A binder to this site on the bacterial enamine deaminase RidA had to cover small nonpolar side chains on helices while satisfying the glutamates, lysines and arginine among them, along with the exposed backbone of an adjoining loop. The binder was an antibody Fv. However plausible, the structures and binding effects described here were all computed, not measured.

Target sequence: MPWEDQYGYAQAVQVGDTIYVSGQLSHDDKGNMVGPAKLDASGRIADHANMEVQMRQTYANAKKILARFGASLADVVEEVLYVTDMETAFAAAGPVRKEAYGSQKPKVASTILVTPRLALPTQLIEIKFVAKV

Starting Fv: VH: DVQLQESGPSLVKPSQTLSLTCSVTGDSEFLLYWSWIRKFPGNRLEYMGYVFSDGSTYYNPSLKSRISITRDTSKNQYYLDLNSVTTEDTATYYCANLLNGYWGQGTLVTVSA VL: DIVLTQSPATLSVTPGNSVSLSCRASQSVGISLHWYQQKSHESPRLLIKYAKYRVSGIPSRFRGRGRGTRFRLSINSVETEDFGMYFCQQYNDNDSTFGGGTKLEIK

Structure prediction before any mutation:
Amino acid sequence: MPWEDQYGYAQAVQVGDTIYVSGQLSHDDKGNMVGPAKLDASGRIADHANMEVQMRQTYANAKKILARFGASLADVVEEVLYVTDMETAFAAAGPVRKEAYGSQKPKVASTILVTPRLALPTQLIEIKFVAKV
Amino acid sequence: DVQLQESGPSLVKPSQTLSLTCSVTGDSEFLLYWSWIRKFPGNRLEYMGYVFSDGSTYYNPSLKSRISITRDTSKNQYYLDLNSVTTEDTATYYCANLLNGYWGQGTLVTVSA
Amino acid sequence: DIVLTQSPATLSVTPGNSVSLSCRASQSVGISLHWYQQKSHESPRLLIKYAKYRVSGIPSRFRGRGRGTRFRLSINSVETEDFGMYFCQQYNDNDSTFGGGTKLEIK
Repeated sequence: MPWEDQYGYAQAVQVGDTIYVSGQLSHDDKGNMVGPAKLDASGRIADHANMEVQMRQTYANAKKILARFGASLADVVEEVLYVTDMETAFAAAGPVRKEAYGSQKPKVASTILVTPRLALPTQLIEIKFVAKV
Repeated sequence: DVQLQESGPSLVKPSQTLSLTCSVTGDSEFLLYWSWIRKFPGNRLEYMGYVFSDGSTYYNPSLKSRISITRDTSKNQYYLDLNSVTTEDTATYYCANLLNGYWGQGTLVTVSA
Repeated sequence: DIVLTQSPATLSVTPGNSVSLSCRASQSVGISLHWYQQKSHESPRLLIKYAKYRVSGIPSRFRGRGRGTRFRLSINSVETEDFGMYFCQQYNDNDSTFGGGTKLEIK
């Protein structure tokens, strides 16, 4: 991702049998955000219409990162969802997470919380993952 | 880039089994719920059920033991079987991934002697 | 099971006028209520997700509102292309249900 070079950190680090995945967001392979939020005249998030789209892409990106370590979302044991709006995030999380983890009962310790803002102006969600292989 | 296509007979006799196939093409890697919906004459939609990628299913209670939804992941195909049909099963049948808003074009099945 | 009740069943309107369609849920669905349009001989087209959020490419004359058990779809200045069926749909966890639909027809 473009900010890796700018801020000097890795997308994931493996220590023993544990993979620590940096917070993931909805960027595509070129660093452009998939489903960027619309901004109002002040540059703040105007609505949360794209929460589900960003959430889905964020899980897809985590899957790609884990694959570099020979792992998959099935190896994830913990996730933290940082969101800008609880209502849209909670409505999407059930079906999206089941689809992402490939299970109707994902066995993942999960935390979701609201934050006023994430790193990018158009960003609605970021997810931190920990996997065990 | 995902396309869904229903196929199967357009005419089925009462008491027979209605069998339809949904063929999925395009980038469908993240599409794990495959649903069947039907539209009756008079424009009412009825959710029939789904199959999930792990083979688990949900069926509308109104269809009870008459319905079976199955999959063949190697062909990327999803199947509807509806047993013991009557003329009241005449409808346009759609396959869909409802979470992501993808629908096939629909296929009209008439149940008639 | 969640029952979605749409009213009116039929709504006649002259193009250029505005309309409002109602959907009521038998129990709360939060904001997990979506709106579809279906024209004759076409597949359903998703208009609005999560009560009020227009899908990309949907004209701004379509506006949704509501939460819980009461939802409305408004169409400002109806155009001739807008005639057809409108359905509300809940998709929350593992199941889905549809409302009975509202037919929007030319007066």

Numbering is sequential along each chain. Binder residues carry a VH or VL prefix, and those without one belong to the target. Each mutant was built on the baseline, the best design up to that point.

The first mutant combined VH L31N and VH L32N in CDR-H1. VH L31 only grazed E99, while VH L32 lay against it and hydrogen-bonded to it through the main chain. Compared with the starting Fv, the mutant showed a predicted gain in affinity and became the baseline. VH N31 remained peripheral, but VH N32 bonded to the backbone of E99, and VH F30 settled against E99 and A100. The added packing or the amide's bond may have helped, though the replacements were not separated.

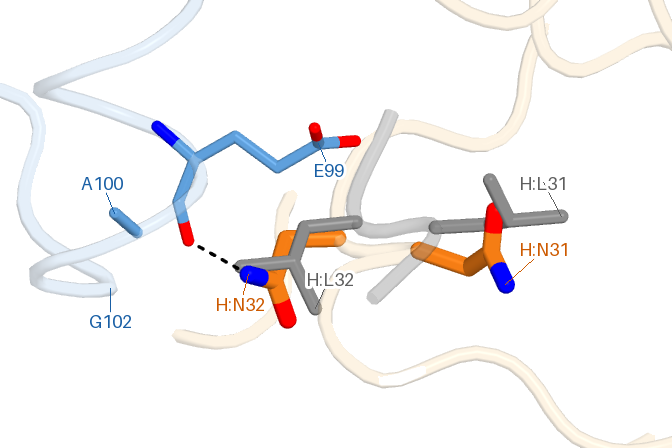
VH L31N and VH L32N near E99, A100 and G102, with old side chains gray, new ones orange and target residues blue. Each close-up shows one of several predicted models, with close polar atoms joined by dashes; a bond that most other predictions lack is treated as absent in the text.

VL Y50V replaced a CDR-L2 tyrosine that hydrogen-bonded to E52 and covered E52, A91 and A92. The complex was predicted to be far less stable, and the tyrosine stayed. No reliable binding geometry emerged, but valine presumably could neither span the alanines nor satisfy the carboxylate.

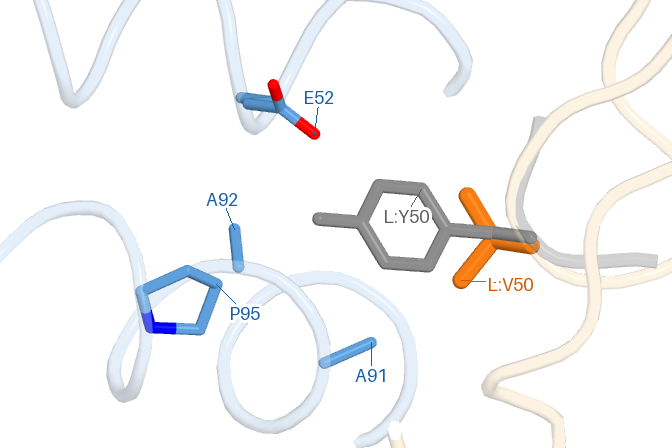
VL Y50V with E52, A91, A92 and P95.

VH Y33S changed a CDR-H1 tyrosine that leaned on Q104 and hydrogen-bonded to it. Of the two designs, the mutant was the better predicted binder, and it was carried forward. The serine bonded to E99 through both hydroxyl and backbone. VH N32 gained a main-chain bond to E99, and VH D54 paired backbones with G102, although the VH E29 salt bridge to K63 and a VH N100 bond to E99 disappeared. The smaller residue probably let the loop close around the E99 carboxylate.

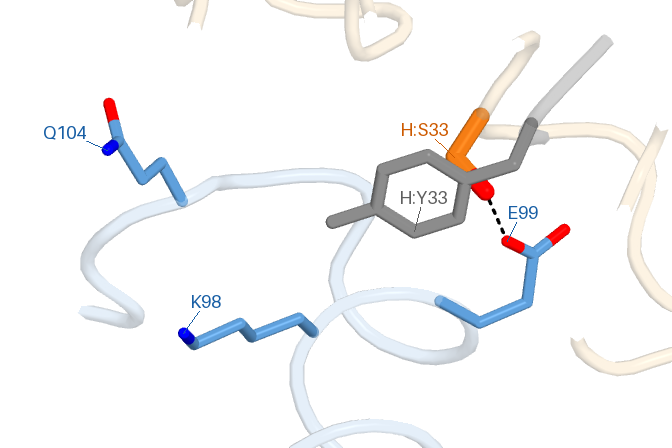
VH Y33S with K98, E99 and Q104.

VH N32Y exchanged the asparagine that now bonded to E99 and rested against E99 and G102. This mutant was modelled to bind about as tightly as the baseline and was not kept. The tyrosine lay against E99 without the hydrogen bonds, while VH S53 found the G102 backbone, perhaps in compensation.

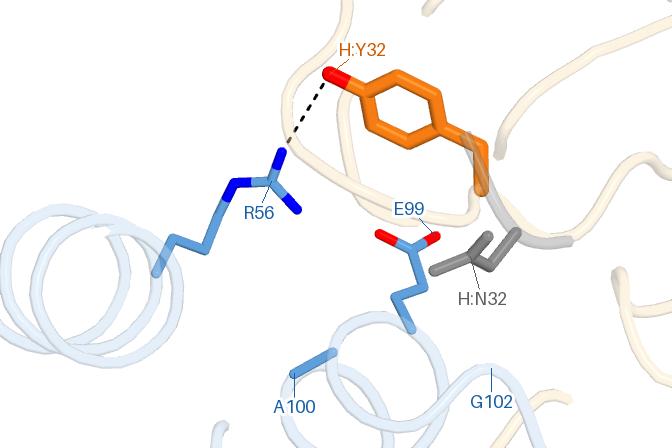
VH N32Y with R56, E99, A100 and G102.

VH F30W came with VL Y53G. The CDR-H1 phenylalanine touched Y59, A60, K63, L73, E99 and A100, and the CDR-L2 tyrosine touched H48, A49 and T88. The computed verdict was neutral, so the baseline stood. Tryptophan retained those neighbors except K63 and L73, while glycine merely brushed A49. Either neither ring was critical or opposing effects cancelled.

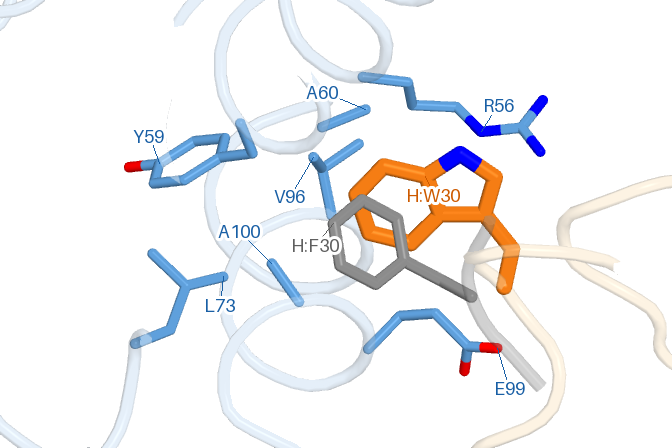
VH F30W with target residues including Y59, A60, E99 and A100.

VH L99I was paired with VL Y50W. The CDR-H3 leucine sat against R56, P95, V96 and E99, and the tyrosine against E52, A91 and A92. With both replacements, predicted affinity fell far below the baseline, and neither was retained. Tryptophan preserved the tyrosine's contacts and added P95, but isoleucine reached only P95, and VH N32 and VH S33 lost their main-chain bonds to E99. Branching near the backbone or the larger ring could have shifted the fit.

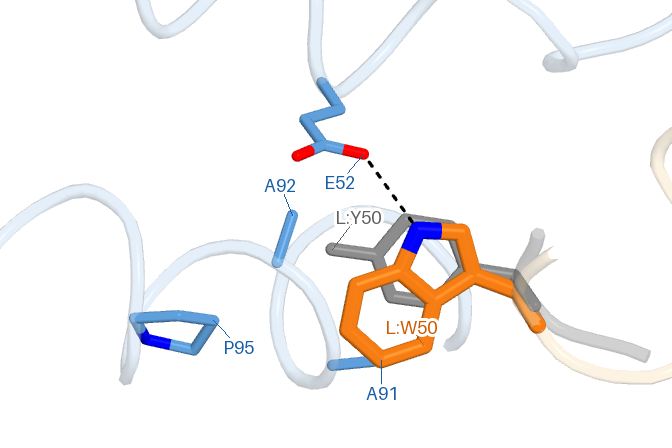
VL Y50W with E52, A91, A92 and P95.

VH L99M altered only that leucine, between R56, P95, V96 and E99. The complex was expected to be less stable, so leucine remained. Methionine kept all these partners and reached E52, yet the same CDR-H1 main-chain bonds vanished. Leucine's shape seemed to leave E99 better placed for the neighboring loop.

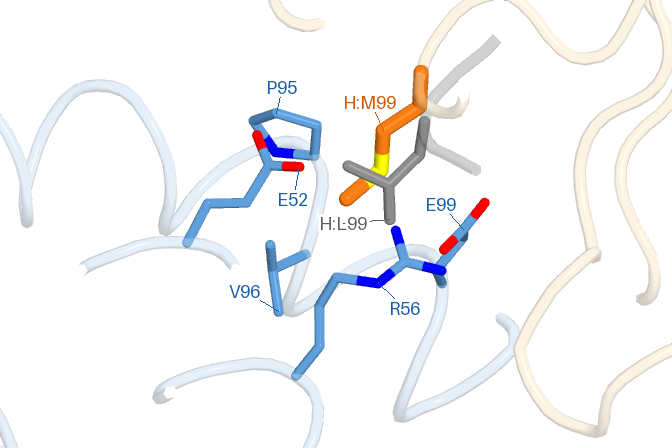
VH L99M with E52, R56, P95, V96 and E99.

VH N31I revisited a residue that only skimmed E99. Between mutant and baseline, the prediction favored the mutant, which became the new baseline. Isoleucine made just as little contact, and VH E29 and VH F30 lost some packing, so the contacts did not explain the gain.

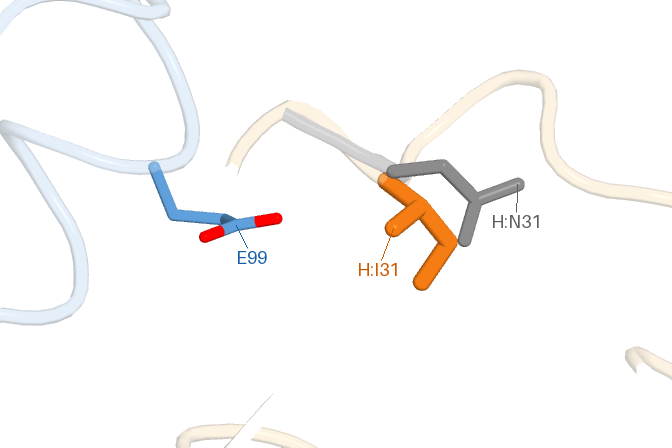
VH N31I with E99.

VH N32L and VH S53Y replaced the asparagine bonded to E99 and a CDR-H2 serine just within reach of G102. The mutant was predicted to bind far less tightly and was dropped. Leucine kept packing and a main-chain bond at E99, but the amide's bond was gone, the tyrosine found no lasting partner, and VH S33 lost its bonds to E99. Disruption of that network was the likely cost, though either replacement could have caused it.

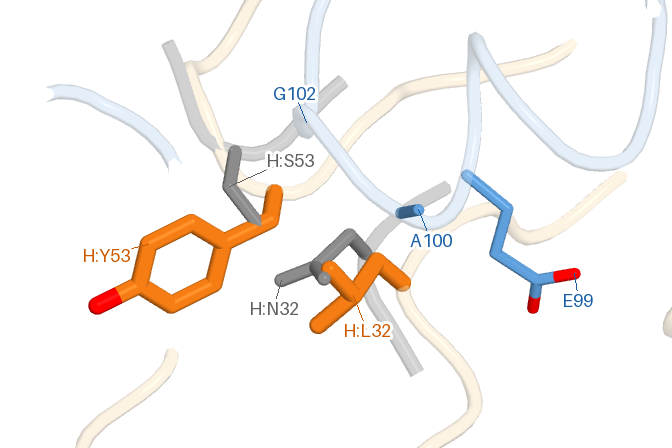
VH N32L and VH S53Y with E99, A100 and G102.

VH F30N and VH Y50H changed a phenylalanine then resting on A60 and K63 and a CDR-H2 tyrosine that touched and hydrogen-bonded to Q104. The computed result was a gain, and both were adopted. The asparagine only brushed A60, K63 and E99. Histidine kept the bond to Q104, which gained another from VL N94. A smaller ring may have made room around the glutamine, but neither replacement could be credited alone.

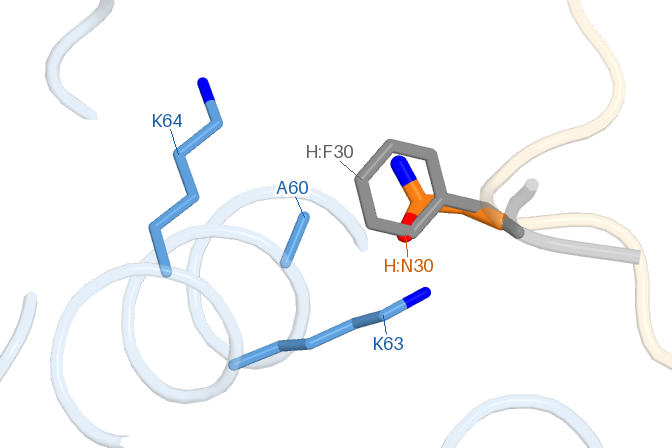
VH F30N with A60, K63 and K64.

VL N92V changed a CDR-L3 asparagine in glancing contact with P95. Relative to the baseline, predicted affinity was essentially unchanged, and the asparagine stayed. Valine also only grazed P95, probably burying too little surface to matter.

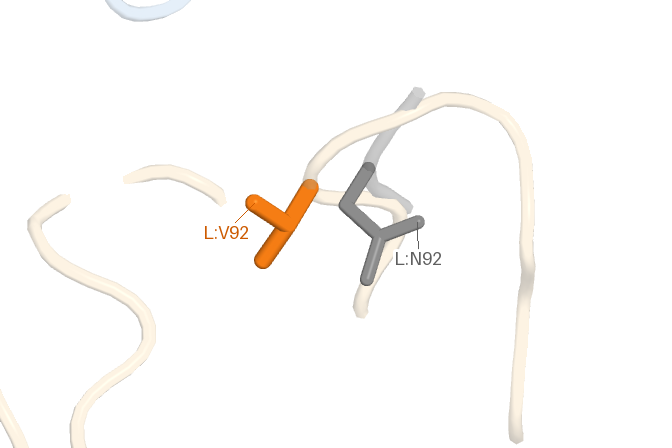
VL N92V, with no target residue near enough to draw.

VH D54A came with VH N97V. The CDR-H2 aspartate paired backbones with G102 and hydrogen-bonded to S103, while the CDR-H3 asparagine bonded to E99. The modelled complex was far less stable, and the baseline held. Alanine simply rested on G102, valine made no persistent contact, and VH S33 lost its main-chain bond to E99. New packing around E99 apparently could not repay the lost polar interactions, whichever replacement cost more.

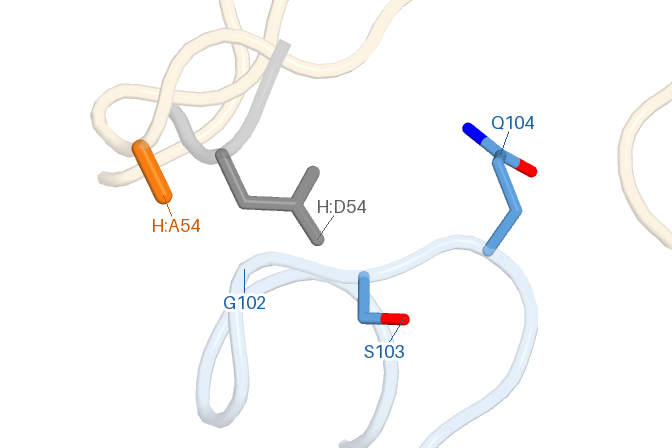
VH D54A with G102, S103 and Q104.

VL Y53H exchanged the tyrosine lying across H48, A49 and T88. Neither mutant nor baseline was the clearly better predicted binder, so tyrosine remained. Histidine touched only A49, suggesting, as the glycine had, that the wider contact added little.

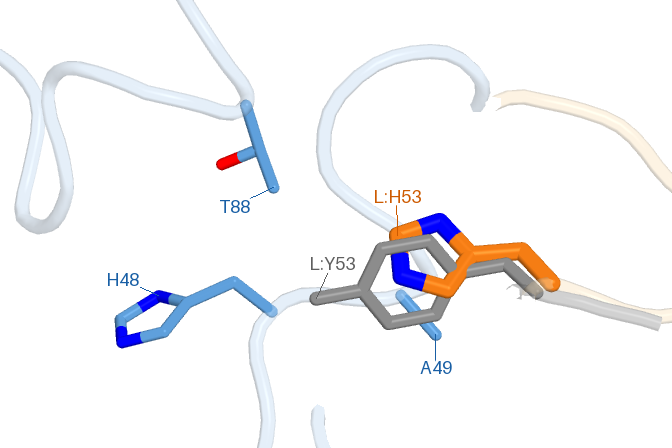
VL Y53H with H48, A49 and T88.

VL N92Y returned to the asparagine at the edge of P95. The mutant was expected to bind about as tightly as the baseline and was set aside. Tyrosine made no consistent contact, so this position probably lay outside the working interface.

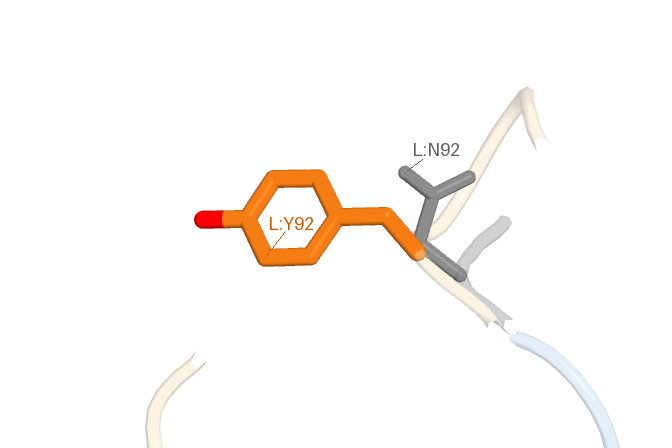
VL N92Y, with no target residue within drawing range.

VL D93S and VL N94D altered adjacent CDR-L3 residues. The aspartate bonded to K98 through its backbone, and the asparagine bonded to K98 and Q104. The predicted effect was neutral, and neither was kept. Serine preserved the backbone bond and nestled against G94, P95 and K98, while VL D94 formed a salt bridge with K98 and still bonded to Q104. Desolvating the charges may have offset their attraction.

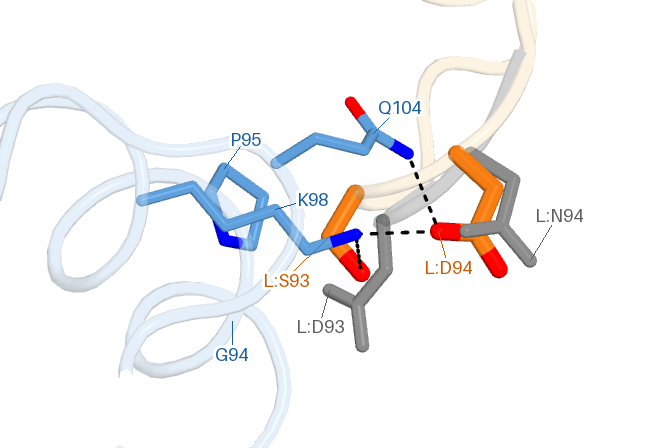
VL D93S and VL N94D with G94, P95, K98 and Q104.

VL D93S alone replaced the same aspartate beside K98. Against the baseline it showed no appreciable change in computed affinity and was not adopted. Serine made the same contacts as in the double mutant, and a bond made by the main chain presumably tolerated either side chain.

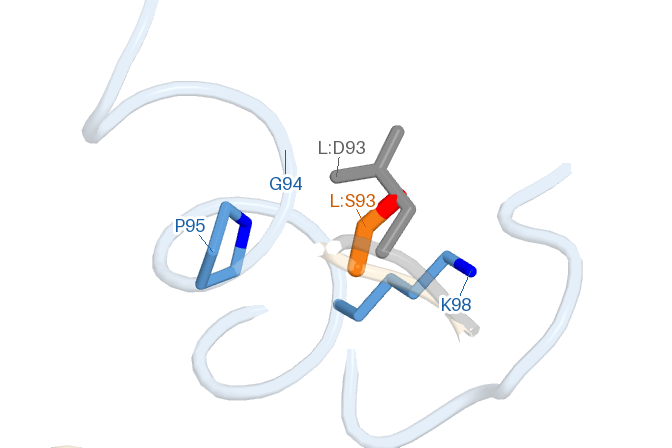
VL D93S with G94, P95 and K98.

VH S33Y and VH S53N replaced the serine bonded to E99 and the serine grazing G102. The complex was predicted to be less stable, so both serines stayed. Tyrosine lay against E99 without bonding, and asparagine remained marginal. The main-chain bonds from VH N32 to E99 and from VL D93 to K98 were also lost. Given the earlier result for VH Y33S alone, the tyrosine was the likelier cause.

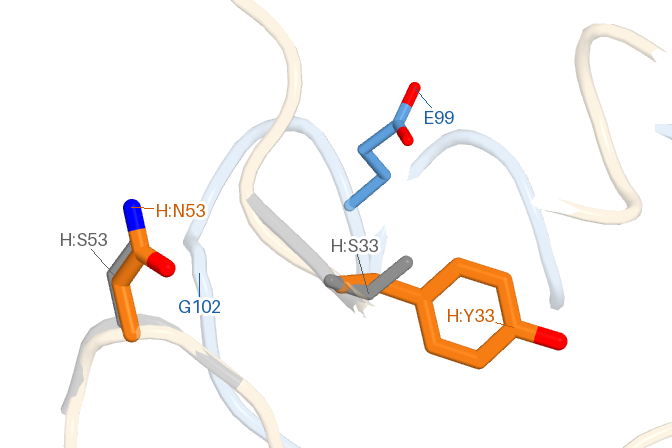
VH S33Y and VH S53N with E99 and G102.

The best design carried VH F30N, VH L31I, VH L32N, VH Y33S and VH Y50H, with VL unchanged. It was predicted to bind far better than the starting Fv, through a confidently modelled interface.

Final Fv: VH: DVQLQESGPSLVKPSQTLSLTCSVTGDSENINSWSWIRKFPGNRLEYMGHVFSDGSTYYNPSLKSRISITRDTSKNQYYLDLNSVTTEDTATYYCANLLNGYWGQGTLVTVSA VL: DIVLTQSPATLSVTPGNSVSLSCRASQSVGISLHWYQQKSHESPRLLIKYAKYRVSGIPSRFRGRGRGTRFRLSINSVETEDFGMYFCQQYNDNDSTFGGGTKLEIK

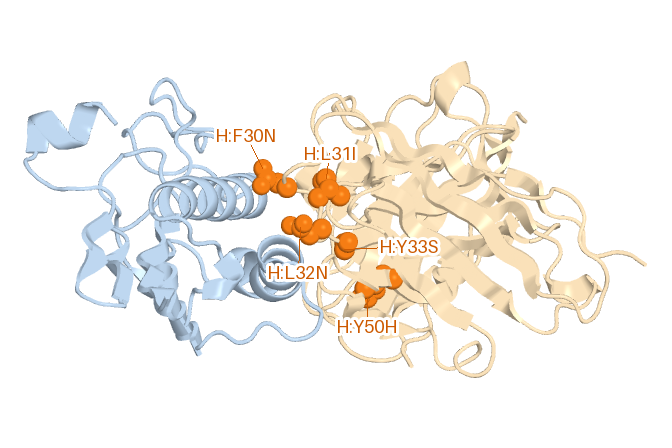
The final complex, with the target pale blue, the binder pale orange and side chains that differ from the start as orange spheres.

Above all, the predictions favored compact hydrogen-bonding residues around E99 and the loop from G102 to Q104. VH S33 had the clearest support, and its main-chain bond to E99 disappeared in every losing mutant that could be modelled reliably. VH N32, VH N97, VH D54 and VH H50 completed that network, although tyrosine could stand in for VH N32. On the helices, the models preferred the unchanged VH L99 against R56, V96 and E99, and an aromatic hydrogen-bond donor, VL Y50, over E52, A91 and A92. Isoleucine beat asparagine at VH position 31 for no visible reason. The packing of VH F52 and the salt bridges from VL K49 to E52 and VL R67 to E87 persisted but were never tested, while the replacements tried at VL positions 53, 92, 93 and 94 made little difference. The predictions argued against shrinking VL Y50 to valine, reshaping VH L99, restoring a ring at VH position 33, or trading the polar network for nonpolar contact.